# A minibinder against the C-terminal edge of a DUF5615 domain

The binder covers a surface built from the target's last strand, the helix and loop leading into it, and a second helix nearby. This patch mixes hydrophobic side chains with acidic and other polar groups. The target is a bacterial DUF5615 domain-containing protein, and the binder is a 75-residue miniprotein. Every structure and every judgment about binding here comes from computation, not from experiment.

Target sequence: MKLLFDQNLSRKLVIRLADVLPGSSHVQLHGLTEADDSEIWEFAKAQNFCIVTQDADFAERSRLYGAPPKVIWLRCGNAPTTTVERILRAGVEIIQQFIDSTLLDCLELY

Starting binder sequence: NSARINGDVAIATFKIPVERIPEVYSMILRLAKKHRMLRVRLGIYDDGTLRLNVRASTPEDLRRYIAELQREVSQ

Each design makes one swap in the binder and is compared with the baseline, the best design up to that point.

## The binder's first helix and the start of its third strand

The design p.Leu29Tyr alters the binder's first helix. The starting design has no reliable placement on the target, so Leu29 has no partners to describe. The calculation disfavors the swap. The tyrosine version cannot be placed reliably either, which leaves the result without a structural explanation.

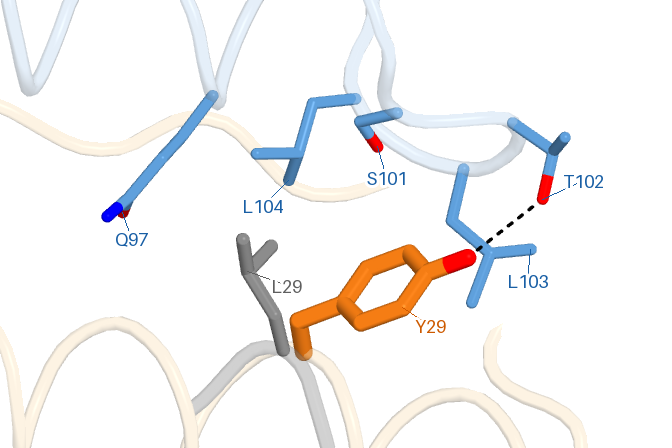
The swap p.Leu29Tyr, with the old side chain in gray, the new one in orange, and target Gln97, Ser101, Leu103 and Leu104 in blue. Dashes in these pictures mark polar contacts in a single prediction; the text counts only contacts that most of the models share.

In the third strand, p.Met37Gln exchanges a methionine, also without assignable contacts, for a polar residue of similar length. This design is disfavored as well. Its docking remains uncertain, so contacts cannot say why.

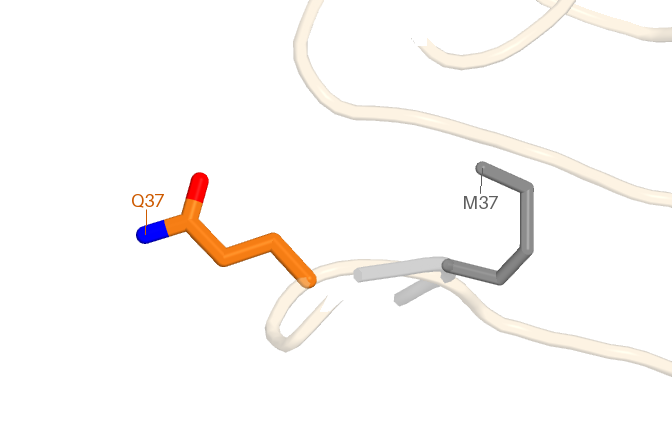
The swap p.Met37Gln, with the old binder overlaid on the new pose and no target residue near enough to draw.

Further along that strand, p.Val40Ala trims a branched side chain, whose partners are likewise undefined, to a methyl group. The calculation strongly favors this design, and it becomes the baseline. The binder now has a well-defined position, with Ala40 forming backbone hydrogen bonds to the backbone of target Leu103 and Asp105 and resting against Leu103. Valine is probably too bulky to let the two backbones meet.

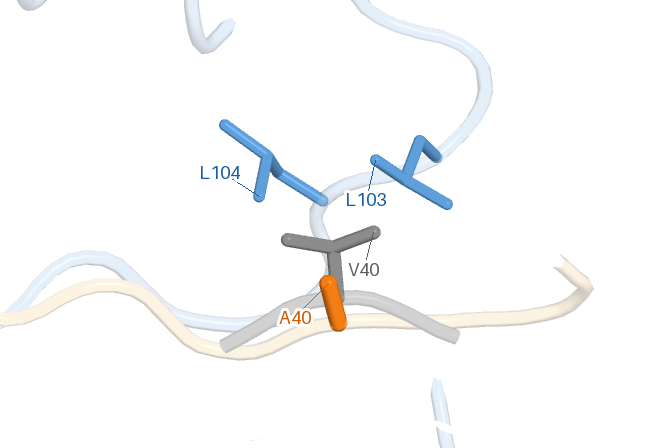
The swap p.Val40Ala beside target Leu103 and Leu104.

Binder Arg39 hydrogen-bonds to the backbone of target Arg63 and forms a salt bridge with target Asp105; p.Arg39Asn makes it short and neutral. The calculation is indifferent, and arginine stays. Asn39 only grazes target Leu103 and Asp105, while binder Arg41 gains packing against target Arg63. Either that compensates, or the salt bridge contributes little, as is common where water competes for the charges.

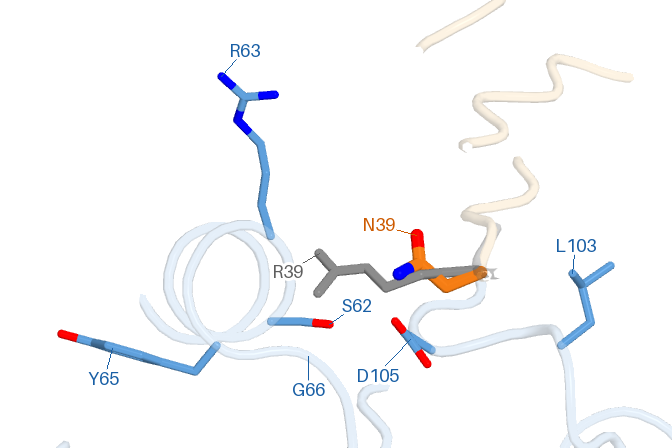
The swap p.Arg39Asn near target Ser62, Arg63, Leu103 and Asp105.

## Around target Tyr110 and Leu103

The swap p.Asp46Asn removes the charge from a binder loop residue that just brushes target Tyr110. It is neither favored nor disfavored, and is not kept. Asparagine makes the same glancing contact, suggesting that the charge matters little here.

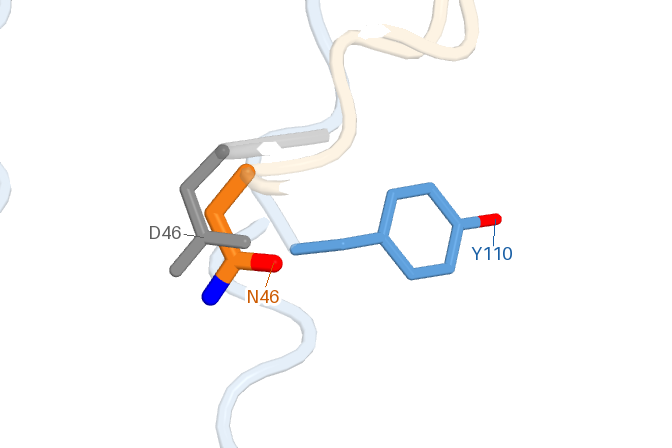
The swap p.Asp46Asn next to target Tyr110.

In the binder's first helix, Ala32 leans on target Leu103, and p.Ala32Gly deletes its methyl group. This design is favored by the calculation and takes over as the baseline. Gly32 hardly reaches that leucine, while binder Arg39 adds a hydrogen bond to the backbone of target Ser62. Glycine usually costs helix stability, so the gain may come from extra room that lets the binder settle against the target.

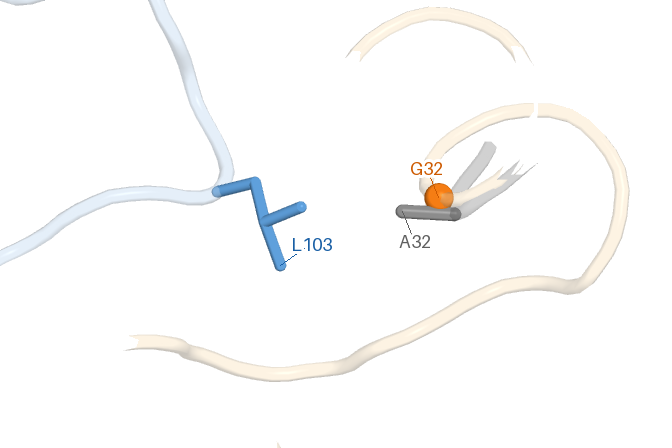
The swap p.Ala32Gly facing target Leu103.

At the same position, p.Gly32Ile replaces glycine and its faint contact with target Leu103 with a large, branched side chain. The calculation strongly disfavors it. Ile32 does press against the leucine, but binder Ala40 loses its own packing there, binder Tyr25 leaves target Leu104, and binder Arg41 loses its hydrogen bond to the backbone of target Ala59. The bulk seems to act as a wedge, making a local contact at the expense of the wider fit.

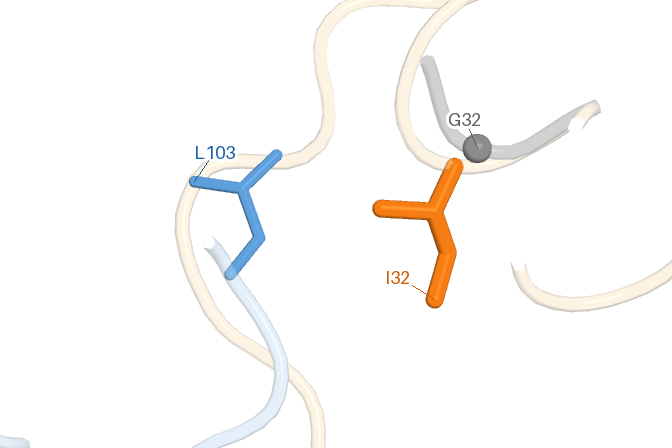
The swap p.Gly32Ile with target Leu103.

## The paired strands and their flanks

Binder Leu42 pairs its backbone with target Cys106 and Glu108 and lays its side chain against target Leu107. The swap p.Leu42Arg introduces a long, charged residue. It is heavily disfavored, and the binder can no longer be docked with confidence. A likely cause is the cost of pulling a charge out of water into a snug hydrophobic site.

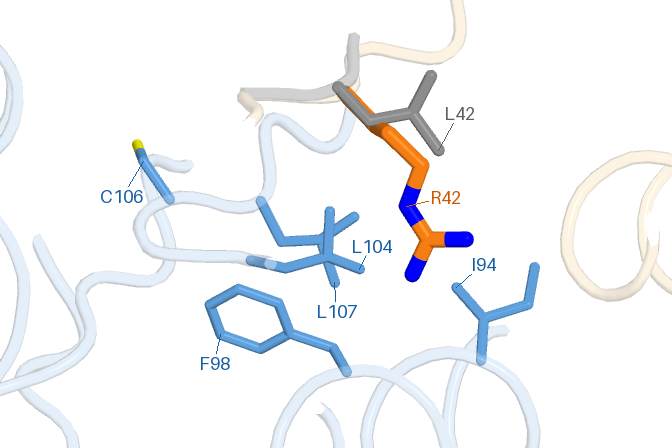
The swap p.Leu42Arg among target Ile94, Phe98, Leu104, Cys106 and Leu107.

With p.Arg39Val, a small hydrophobic residue replaces the arginine that now bonds to the backbone of target Ser62 and Arg63 and pairs with target Asp105. The calculation rates the two designs about equally, so the baseline stands. Val39 simply rests against the aspartate. Valine's preference for strands may offset whatever the polar contacts supply.

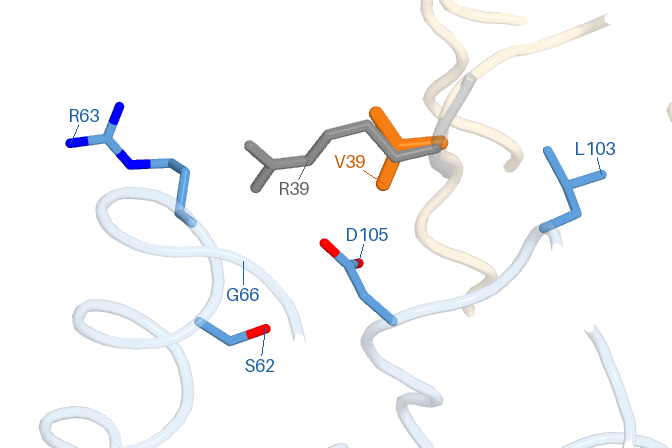
The swap p.Arg39Val near target Ser62, Arg63 and Asp105.

Next door, p.Ala40Gly removes the methyl that touches target Leu103, from a residue whose backbone bonds to target Leu103 and Asp105. No clear preference emerges, and alanine is retained. Gly40 keeps the hydrogen bonds but loses the packing, while binder Leu29, Met37 and Leu42 gain contacts with target Ser101, Leu103 and Leu104, respectively. Taken with valine and alanine, this suggests that position 40 mainly needs to be small enough for its backbone to pair.

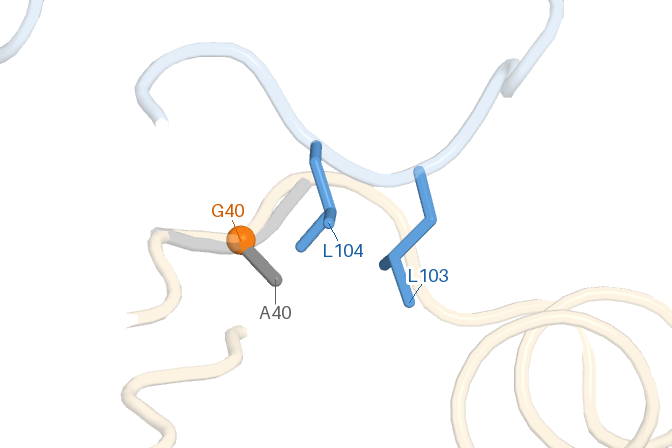
The swap p.Ala40Gly beside target Leu103 and Leu104.

In the loop after the strand, p.Asp46Ile puts a hydrophobic residue where aspartate skims target Tyr110. The design is disfavored by the calculation. Ile46 touches the tyrosine just as lightly, so the contacts do not explain the difference. Since asparagine is tolerated, the loop may need a shape or a solvent exposure that suits short polar residues better than isoleucine.

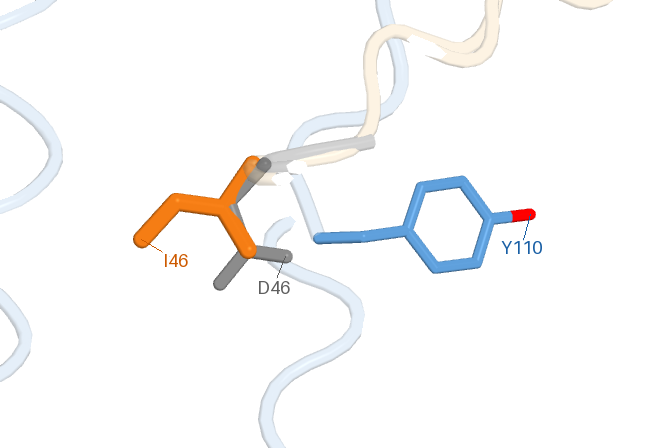
The swap p.Asp46Ile next to target Tyr110.

Binder Ile44 nestles against target Ile94 and Leu107, and its backbone pairs with target Glu108 and Tyr110. Enlarging it through p.Ile44Trp gives a design that the calculation strongly disfavors. Trp44 keeps the backbone bonds and the contact with target Ile94, and reaches target Ala90, Gly91 and Leu109, but it leaves target Leu107. Binder Arg39 also gains packing against target Asp105. The ring probably cannot fit where isoleucine sits, and touching more residues does not appear to repay that loss.

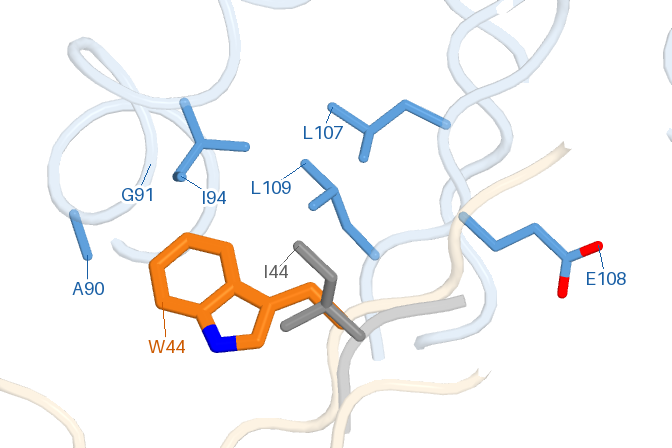
The swap p.Ile44Trp among target Ala90, Gly91, Ile94, Leu107 and Leu109.

The swap p.Tyr45Val shrinks a binder residue that both lies against target Tyr110 and hydrogen-bonds to it. The calculation sees little difference, and tyrosine remains. Val45 preserves the packing without the hydrogen bond, and binder Arg41 gains contact with target Ala59. That hydrogen bond therefore looks dispensable.

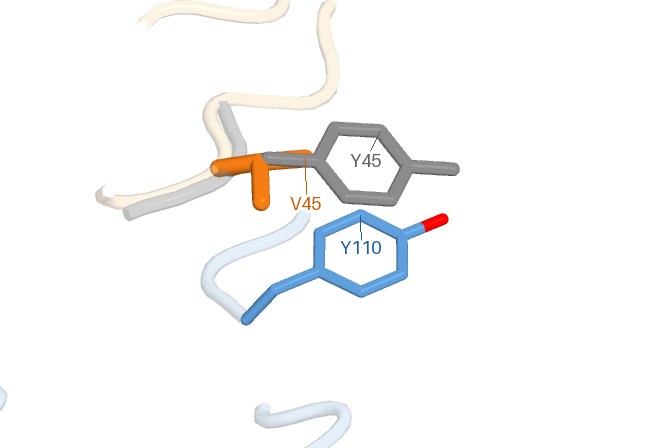
The swap p.Tyr45Val alongside target Tyr110.

In p.Leu42Phe, an aromatic ring replaces the leucine that meets target Leu107 in the middle of the paired strands. This swap is disfavored by a wide margin. The backbone bonds to target Cys106 and Glu108 survive, but the contact with Leu107 does not. Binder Arg41 also loses its hydrogen bond to target Ala59 and its packing against target Glu108. With both arginine and phenylalanine faring poorly, the site seems to select for leucine's size and shape as well as its hydrophobicity.

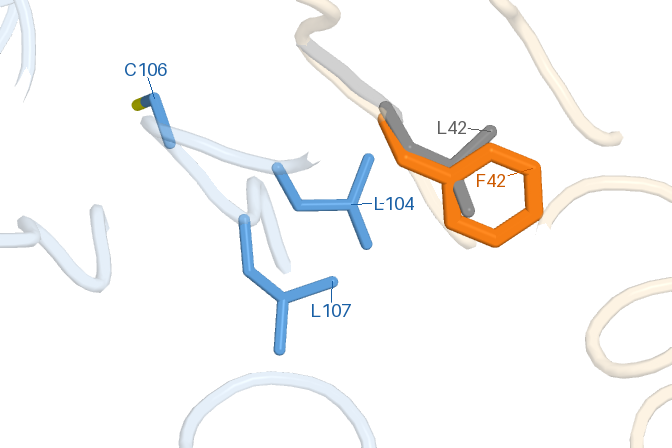
The swap p.Leu42Phe with target Leu104, Cys106 and Leu107.

Binder Arg41 hydrogen-bonds to the backbone of target Ala59, lies across target Cys106 and Glu108, and forms a salt bridge with that glutamate. The swap p.Arg41Tyr makes it neutral and aromatic. The calculation favors the baseline over this design. Tyr41 still bonds to target Ala59 and contacts target Ser62, Arg63 and Cys106, but no longer engages Glu108. Losing the charge pair plausibly outweighs the added packing.

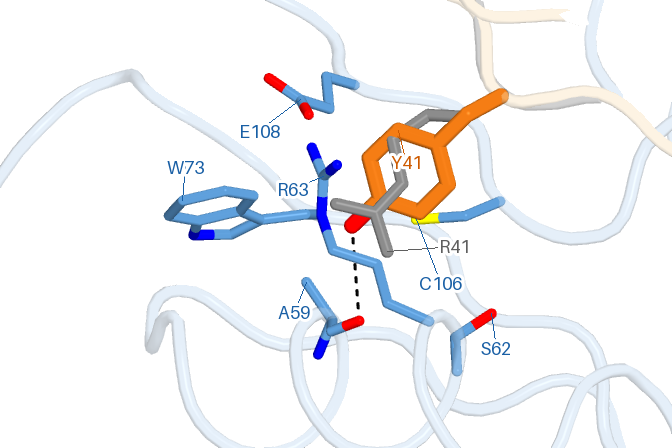
The swap p.Arg41Tyr among target Ala59, Ser62, Arg63, Cys106 and Glu108.

Binder Gly43 makes only marginal contact with target Glu108 and Tyr110, and p.Gly43Ser gives it a small hydroxyl-bearing side chain. The result is roughly a tie, so glycine stays. Ser43 touches both target residues and hydrogen-bonds to the glutamate. The new bond may do little more than replace those that each group would make with water.

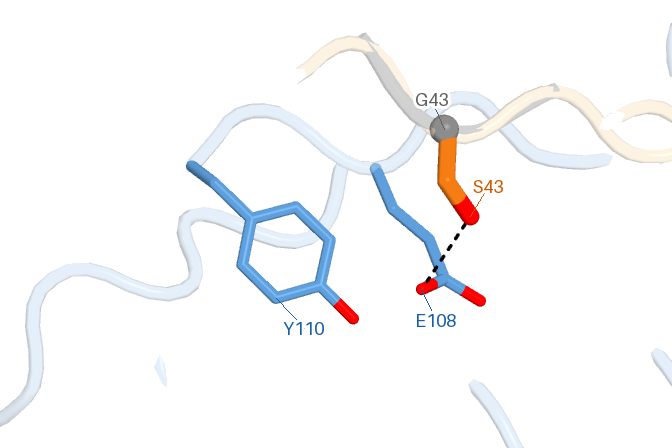
The swap p.Gly43Ser near target Glu108 and Tyr110.

## Contacts with the target's helices

In the binder's first helix, Tyr25 hydrogen-bonds to the backbone of target Ile94 and Phe98 and sits against target Ile94, Gln97 and Leu104. The swap p.Tyr25Leu substitutes a smaller, purely hydrophobic residue. The calculation favors it, and it is carried forward as the baseline. Leu25 keeps only the packing with target Ile94 and Gln97, and binder Tyr45 loses its hydrogen bond to target Tyr110. However, binder Ile21 now reaches target Ile94, and binder Pro22 meets target Glu93 and Ile94. The smaller side chain probably lets the helices close together over a longer stretch.

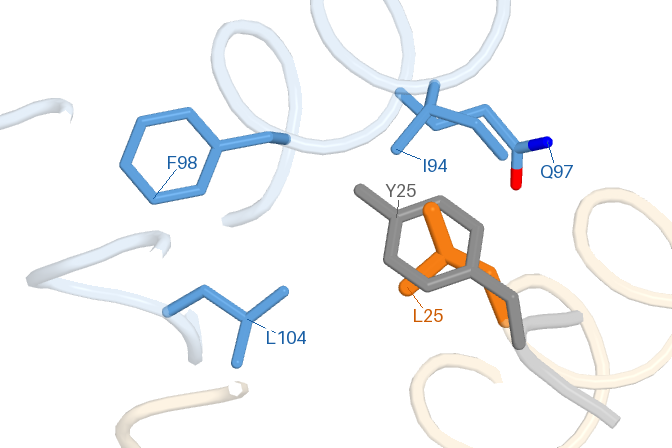
The swap p.Tyr25Leu facing target Ile94, Gln97, Phe98 and Leu104.

On this baseline, p.Arg39Thr shortens the arginine that still bonds to the backbone of target Ser62 and Arg63 and bridges to target Asp105. The calculation leans neither way, and the swap is not adopted. Thr39 rests against the aspartate, and the backbone of binder Ser26 gains a hydrogen bond to target Gln97. As with asparagine and valine, arginine's polar contacts appear replaceable here.

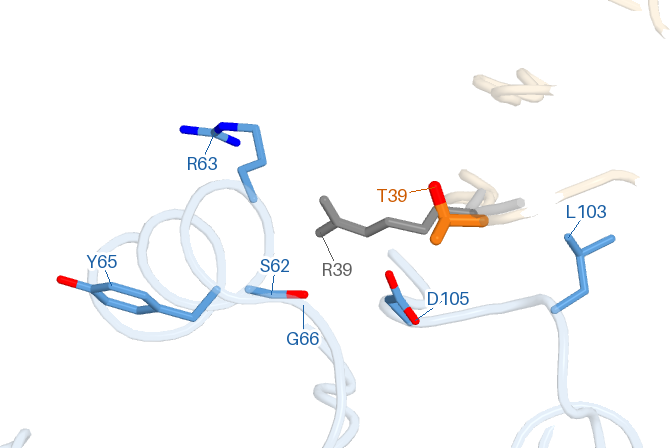
The swap p.Arg39Thr near target Ser62, Arg63, Leu103 and Asp105.

## The interface as a whole

The top-ranked design is p.Tyr25Leu + p.Ala32Gly + p.Val40Ala. The calculation strongly favors it over the start and predicts its interface with confidence.

Final binder sequence: NSARINGDVAIATFKIPVERIPEVLSMILRLGKKHRMLRARLGIYDDGTLRLNVRASTPEDLRRYIAELQREVSQ

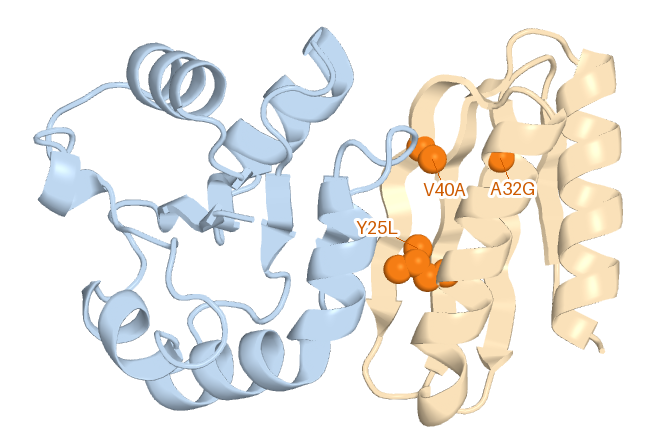
The whole final complex, with the target in pale blue, the binder in pale orange, and the side chains that differ from the start as orange spheres.

The predictions favor a binder whose third strand pairs with the target's C-terminal edge, through backbone hydrogen bonds from binder positions 40, 42 and 44 to the stretch from target Leu103 to Tyr110. Binder Leu42 and Ile44 supply medium-sized aliphatic side chains over target Leu107, and binder Arg41 supplies a positive charge for target Glu108. The binder's first helix extends the interface through Ile21, Pro22, Leu25 and Leu29, with leucine preferred to tyrosine at 25 and, in the uncertainly docked start, at 29.

Near target Leu103, the predictions favor small residues: glycine at binder position 32, and alanine or glycine at 40. Binder positions 39, 43 and 45 tolerate the alternatives tried, while 46 does best with a short polar side chain. For predicted binding, the main things to avoid are branched bulk at 32 or 40, arginine at 42, and aromatic rings at 41, 42 or 44, even where the larger side chain makes new contacts.